Designing an antibody Fv against ThiS

The target is the bacterial thiamine biosynthesis protein ThiS: MEIRINGREERRKACSIAELVAGRGLTAGSLIVEHNGRIIKQDDWGEVMLGQGDVLEMLNFVGGG

The starting Fv, numbered sequentially along each chain: VH: QVQLVQSGAEVKKTGSSVKVSCKASGYNFGIHTVHWVRQAPGQALEWMGHFNAFTDRTKYNDKFKGRVTLTVDRSMSTAYMELSSLRSEDTAMYYCKTQYGGGVYWGQGTMVTVSS VL: DIVMTQSPDSLAVSLGERATINCKSSQSLLYSGNGRRQLTWYQQKPGQPPKLLIYWASTRASGVPDRFSGSGSGTDFTLTISSLQAEDVAVYYCQNYYDGRLTFGQGTKVEIK

Co-folded model of the target and the binder:
């Protein structure tokens, strides 16, 4: 499938948000994921499957005071 | 291949507890949610709760009023469901279930029979 | 909380004929922002765990024959078996996912007339 992550298109096998996050070496931590215009709670990442044409925005909240 | 293998059948008395295991293989256990679903004989499927291995958080069906405890052992890639204060109406087939790579996988089921 | 109601409770259909199973949710199942319906259909044969047939209301799982199709939106969903085969005798369940929770319909038993 082809999906867009942070404005960049990627070709990937079927996966959940949780699988995508882990596969990129990211931890749950302060990471915020928006899927097709909706913020998806970390608890739901394992159940939200990605499909053709999906758009993800992934934001890593950093402490900057 | 993804496989969920559950512990064997249990016969229990009312008031006791049962702990069912679900050993996972063929995928990264540490990032997936395991759901527990039961089915009384001749009845519909009923969701009991889940353990989210990615966040270490649980969610429970309020129907069970804290009688269900879900845990995992990451070193053994095994999920556990413990049901306490057993009643005769808890007699059911208990399943673990997960989602991986676009597929849905169920354990083979564990029959729990509760009698006086 | 979402309630899933199936109809009919049982259905007898001649071999080769169409079987239609309905599933109604108490709330709309549209997933905000992407239009996806978190509606799944399972087939369950005696002594076996459920088997995935359809996800996202209309997408067939890998290896599922094309005689199985899902349709619907909002609160009303349908599983259709276009030409019933002997191996399709089973109980069929719809399932919703919402906010970490799974909710199942009560099941529809399909038999050969």
């Amino acid at each position: 499938m082809e999906i867009r992550i942070n404005g960049r298109e990627e070709r990937r096998k079927a996966c959940s948000i949780a699988e995508l996050v882990a596969g990129r070496g990211l931890t749950a931590g302060s990471l915020i994921v928006e899927h097709n215009g909706r913020i998806i709670k970390q608890d739901d990442w394992g159940e939200v499957m990605l499909g053709q044409g999906d758009v993800l925005e992934m934001l890593n909240f950093v402490g900057g005071g | 291949q993804v496989q969920l293998v559950q512990s064997g059948a249990e016969v229990k008395k009312t008031g006791s507890s049962v702990k069912v295991s679900c050993k996972a293989s063929g995928y990264n256990f540490g990032i997936h949610t395991v759901h527990w679903v039961r089915q009384a004989p001749g009845q519909a499927l009923e969701w009991m709760g889940h353990f989210n291995a990615f966040t270490d958080r649980t969610k429970y069906n309020d129907k069970f009023k804290g009688r269900v405890t879900l845990t995992v052992d990451r070193s053994m890639s095994t999920a556990y469901m413990e049901l306490s204060s057993l009643r005769s109406e808890d007699t059911a087939m208990y399943y673990c279930k997960t989602q991986y790579g676009g597929g849905v996988y169920w354990g083979q089921g564990t029959m729990v029979t509760v009698s006086s | 909380d979402i309630v899933m109601t199936q109809s009919p409770d049982s259905l007898a259909v001649s071999l080769g004929e169409r079987a239609t199973i309905n599933c109604k949710s108490s709330q709309s199942l549209l997933y905000s922002g992407n239009g996806r319906r978190q509606l799944t259909w399972y087939q369950q044969k005696p002594g076996q765990p459920p088997k995935l047939l359809i996800y996202w209301a209309s997408t067939r799982a890998s290896g599922v024959p094309d005689r199985f199709s899902g349709s619907g939106s909002g609160t009303d969903f349908t599983l259709t078996i276009s030409s019933l085969q002997a191996e399709d005798v089973a109980v069929y369940y719809c399932q919703n996912y919402y906010d970490g929770r799974l909710t199942f319909g009560q099941g529809t038993k399909v038999e050969i007339k």

All structures and changes in binding described here are predicted by computation, and none has been measured.

1. With VH Q99R, the Fv is predicted to bind more tightly. In CDR-H3, the glutamine rests against target M49. Arginine keeps that contact and adds a salt bridge to target E47, which probably explains the gain. This variant becomes the template, the best design so far and the basis for the next mutation.

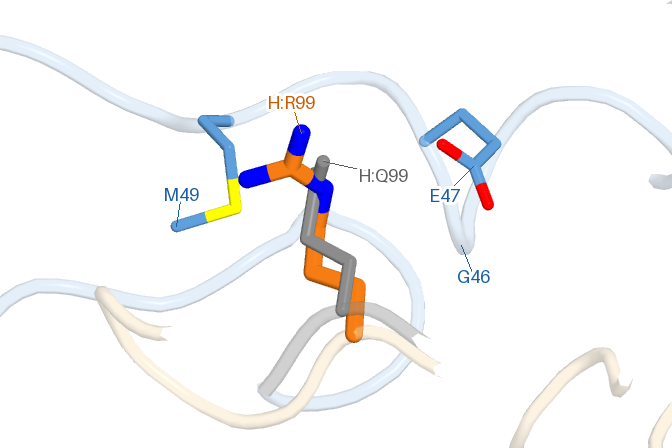
VH Q99R near target G46, E47 and M49, with the old side chain gray, the new one orange and target residues blue. These views use one predicted model apiece and draw its polar contacts as dashes; the text goes by what most predictions agree on, which may be fewer bonds.

2. VL D99Y is predicted to weaken binding. This CDR-L3 aspartate forms a salt bridge with target K41, though it also lies near the like-charged D44. Tyrosine only grazes target R38 and D44, so the lost attraction seems to outweigh any relief from repulsion. The aspartate stays.

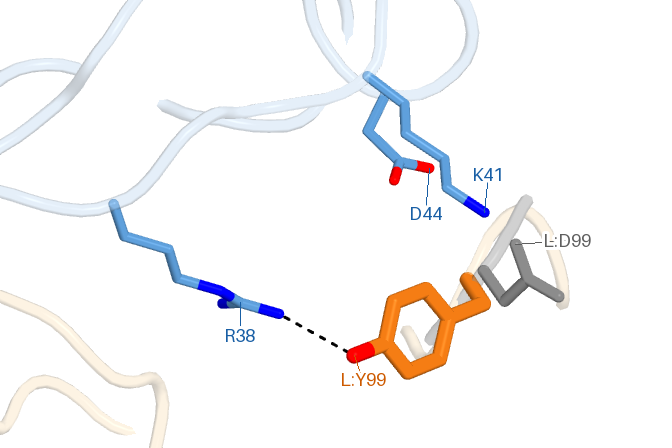
VL D99Y with target R38, K41 and D44.

3. VL Y31F leaves predicted binding about the same. The CDR-L1 tyrosine lies against target I40, whereas phenylalanine, lacking the hydroxyl, just brushes R38. That shift appears to cost little here, and the template is unchanged.

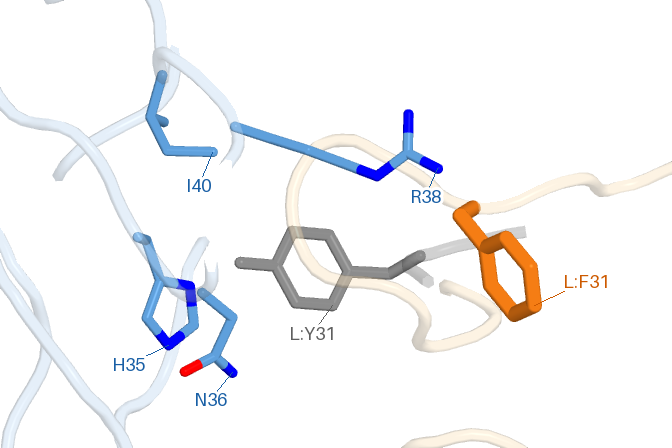
VL Y31F with target H35, N36, R38 and I40.

4. The pair VH R99Y/G102W is predicted to bind far more weakly and is discarded. In the template, VH R99 pairs with target E47 and touches M49, while VH G102 skims target A14 and M49. The variant cannot be placed reliably on the target. Losing the charge or crowding CDR-H3 with two large rings could be responsible.

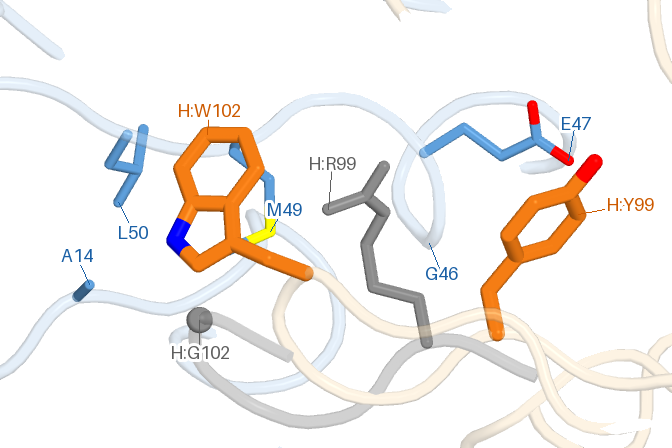
VH R99Y/G102W with target A14, E47, M49 and L50.

5. Weaker binding is also predicted for VH R99T/Y100N. The short, neutral threonine cannot reproduce the salt bridge to target E47, and asparagine replaces a ring in marginal contact with target E19. The modelled binding position is again uncertain, so neither mutation can be blamed alone. Both are dropped.

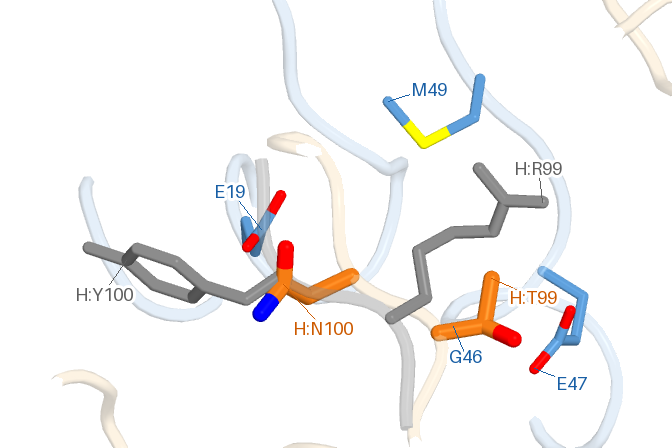
VH R99T/Y100N laid onto the template's pose, with target E19, E47 and M49.

6. VH F54M is predicted to tighten binding. The CDR-H2 phenylalanine sits on a hydrophobic patch of target A18, V21 and W45, and methionine keeps the contacts with A18 and W45. No new contact explains the gain, but a flexible nonpolar chain may fit this patch better than a rigid ring. VH M54 joins the template.

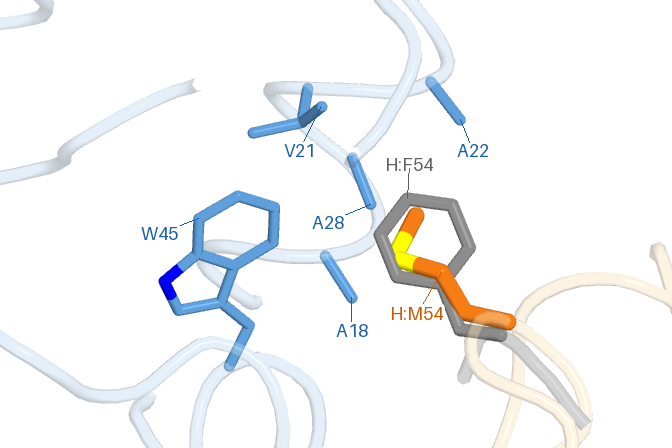
VH F54M with target A18, V21, A22, A28 and W45.

7. With VH K97D, predicted binding is much weaker. The lysine, at the base of CDR-H3, only just reaches target E47, and aspartate makes no lasting contact. VH R99 also loses target M49, and VL Y31 loses its hydrogen bond and packing with target H35. Reversing the charge may disturb the loop or repel the acidic surface nearby. The lysine is retained.

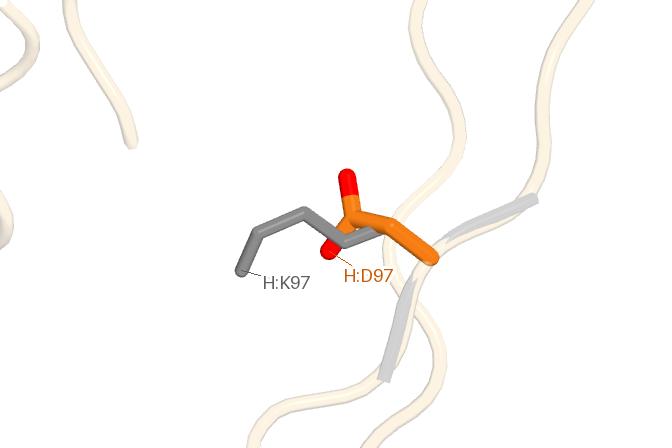
VH K97D, with the old binder laid onto the new pose and no target residue close enough to draw.

8. VH G101I is predicted to bind far more weakly, and is set aside. This CDR-H3 glycine hydrogen bonds to target E19 through its backbone. With isoleucine, no dependable arrangement of the complex emerges. The loop may need glycine's flexibility, or may lack room for a branched side chain.

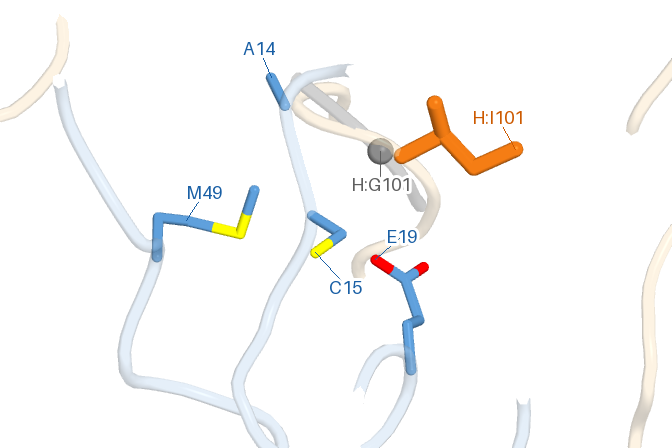
VH G101I with target A14, C15, E19 and M49.

9. VH Y100F makes no appreciable difference to predicted binding. Either ring leans on target E19, which suggests that the hydroxyl contributes little. A contact between VH T55 and target Q42 disappears without evident cost. The template keeps its tyrosine.

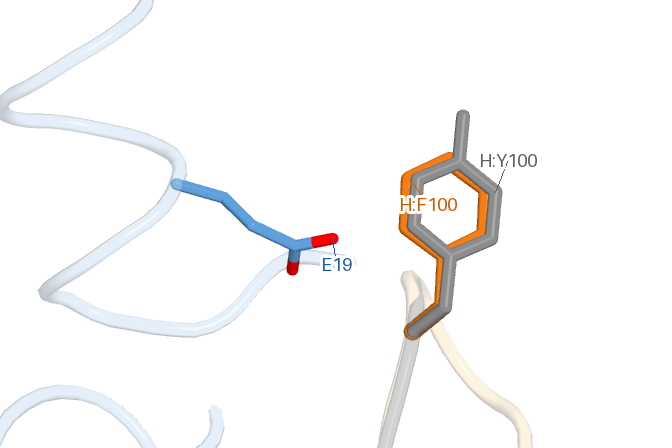
VH Y100F with target E19.

10. The VH R57N variant is predicted to bind about as tightly as the template. In CDR-H2, a salt bridge to target D43 gives way to a hydrogen bond and close contact with the same residue. A neutral polar group seems sufficient here, but with no gain the mutation is not adopted.

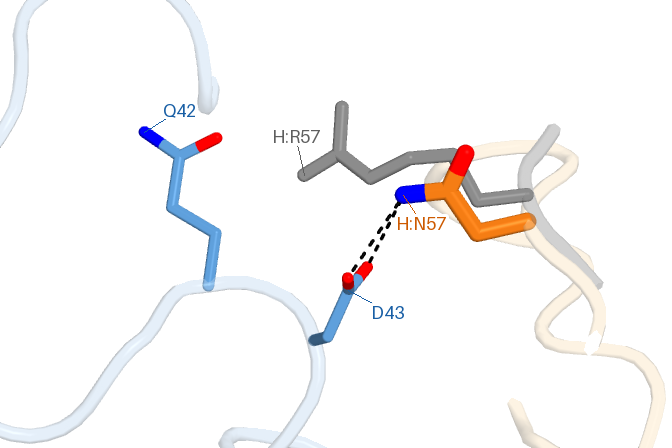
VH R57N with target Q42 and D43.

11. For VH G102K, the prediction is weaker binding. Lysine settles against target A14, which glycine only skims, but finds no charged partner. Meanwhile VL Y31 loses its contacts with target H35 and I40. A charged chain may suit this nonpolar spot poorly and shift the Fv. The template stands.

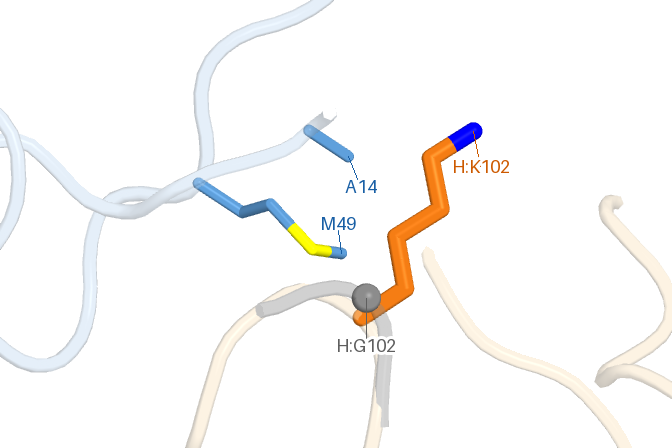
VH G102K with target A14 and M49.

12. VH G101R is likewise predicted to bind more weakly. The backbone hydrogen bond to target E19 survives, but arginine adds no salt bridge, and VL Y31 again parts from target H35 and I40. Together with the isoleucine result, this suggests that a large side chain is hard to accommodate here. Glycine remains.

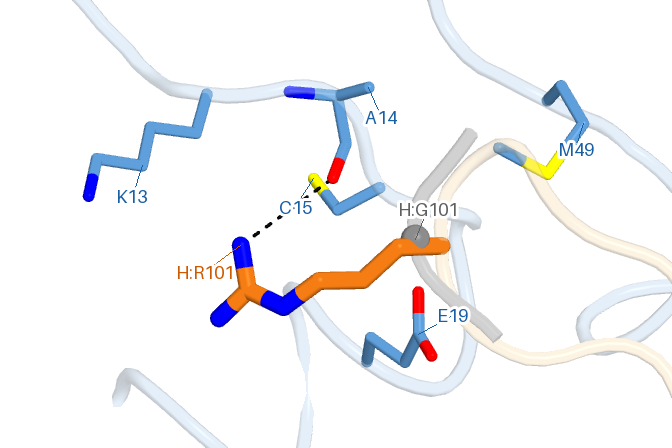
VH G101R with target K13, A14, C15, E19 and M49.

13. VH T55I gives tighter predicted binding. The CDR-H2 threonine touches target Q42 and hydrogen bonds to D43, whereas isoleucine nestles against both. Target D43 loses its salt bridge with VH R57, but gains one with VH K59, along with hydrogen bonds from VH H50 and N52. The benefit probably comes from the added packing and this rearranged polar network. The variant becomes the template.

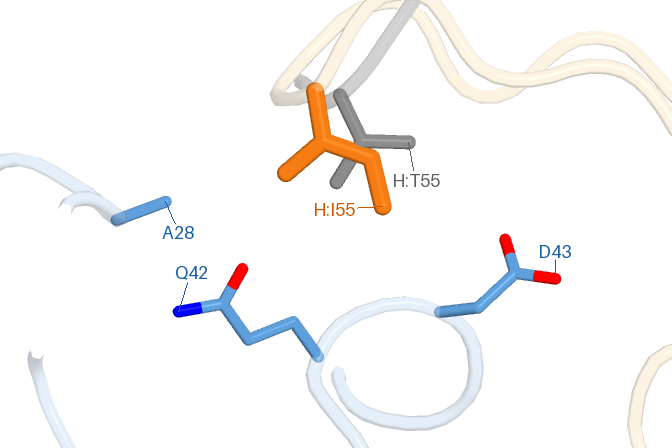
VH T55I with target A28, Q42 and D43.

14. Predicted binding weakens with VH K59G. Glycine removes the newly formed salt bridge to target D43 and offers no persistent contact in its place. That charge pair appears to be a useful part of the network, so the lysine stays.

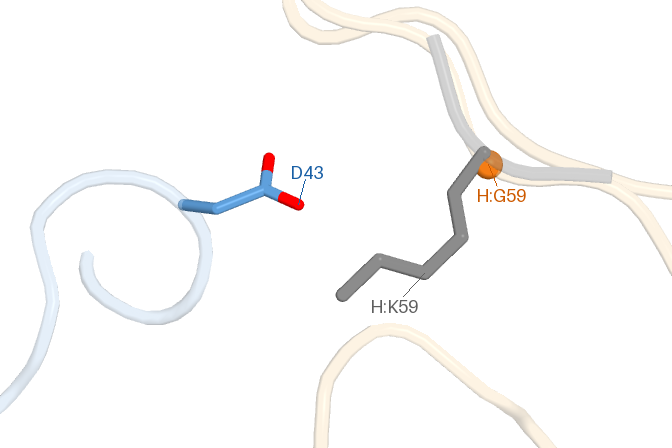
VH K59G with target D43.

15. VL Y97E is predicted to bind much more weakly. The CDR-L3 tyrosine hydrogen bonds to target D44 and lies against D44 and E47. Glutamate still touches both, but loses the hydrogen bond and brings a negative charge close to D44, the likely cause of the drop. VH I55 also loses target D43, and small packing gains at target D43 and K41 do not compensate. The mutation is rejected.

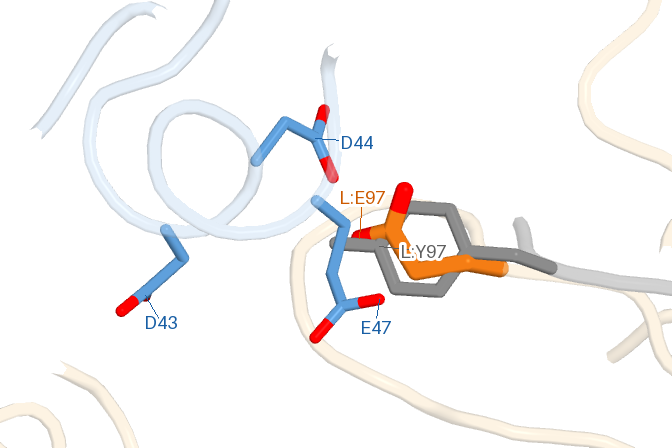
VL Y97E with target D43, D44 and E47.

16. Combining VH R99F with VL Y31F is predicted to weaken binding. VH F99 still touches target E47 and M49, but the salt bridges to E47 from both VH R99 and K97 are gone. VL F31 gives up a hydrogen bond to target H35 and packing with H35 and I40, and only grazes R38. Since VL Y31F alone was neutral on an earlier template, the lost charge is the likelier cause, though this trial cannot separate the two. Neither is kept.

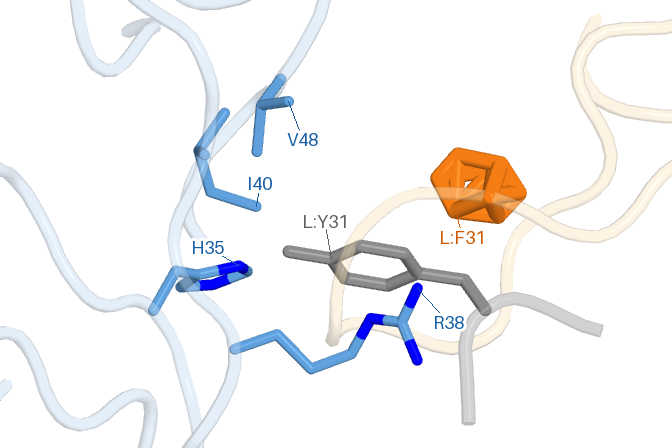
VL Y31F with target H35, R38, I40 and V48.

17. With VH Y100E/G102Y, the Fv is predicted to bind more tightly. VH Y102 spreads across target A14, M49 and L50 and hydrogen bonds to the L50 backbone, while the framework residue VL Y55 gains contact with target M49. Against this, VH E100 replaces a glancing contact with a like charge near target E19, and VH K97 loses its salt bridge to target E47. The new tyrosine plausibly outweighs these costs, but neither mutation is tested alone. Both enter the template.

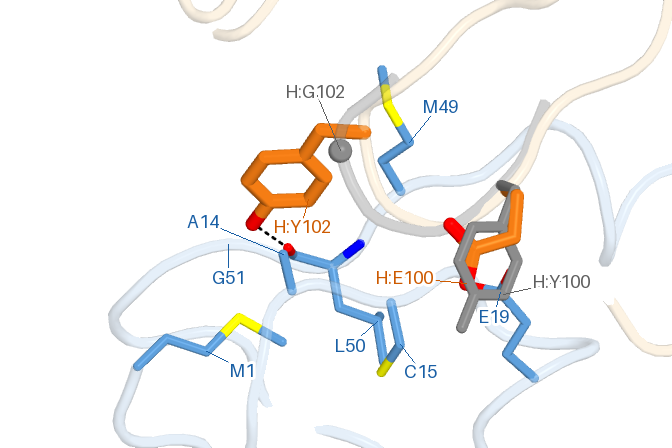
VH Y100E/G102Y with target A14, E19, M49 and L50.

The best design overall carries VH F54M/T55I/Q99R/Y100E/G102Y with an unchanged VL. It is predicted to bind far more tightly than the starting Fv, and its interface is modelled with confidence.

The final sequence is: VH: QVQLVQSGAEVKKTGSSVKVSCKASGYNFGIHTVHWVRQAPGQALEWMGHFNAMIDRTKYNDKFKGRVTLTVDRSMSTAYMELSSLRSEDTAMYYCKTREGYGVYWGQGTMVTVSS VL: DIVMTQSPDSLAVSLGERATINCKSSQSLLYSGNGRRQLTWYQQKPGQPPKLLIYWASTRASGVPDRFSGSGSGTDFTLTISSLQAEDVAVYYCQNYYDGRLTFGQGTKVEIK

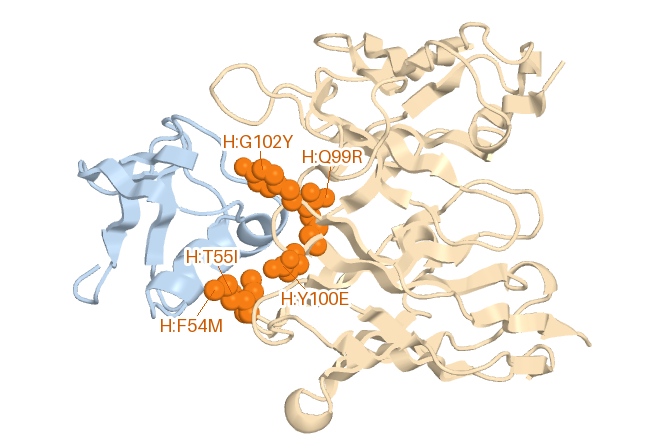
The final complex, with the target pale blue, the Fv pale orange and the side chains that differ from the start as orange spheres.

On this target, the predictions favor positive or hydrogen-bonding partners for the helical acids D43, D44 and E47. VH K59, H50 and N52 surround target D43, and VL Y97 donates a hydrogen bond to D44. Near target E47, VH K97 and R99 are favored, although the final model shows VH R99 only packing there, without a salt bridge. Target K41 is best met by an acid, VL D99.

Around these charges, the predictions favor well-fitted packing: flexible methionine at VH 54 for target A18, V21 and W45, and isoleucine at VH 55 for target Q42 and D43. Tyrosine at VH 102, seen only alongside VH E100, covers target A14, M49 and L50. VH 101 does best as glycine, with its backbone bonded to target E19. VH 57, VH 100 and VL 31 each tolerate a substitution.

The changes to avoid, by these predictions, are acids at VH 97 or VL 97, large side chains at VH 101, lysine at VH 102, and removal of the charge at VH 59, VL 99 or, probably, VH 99.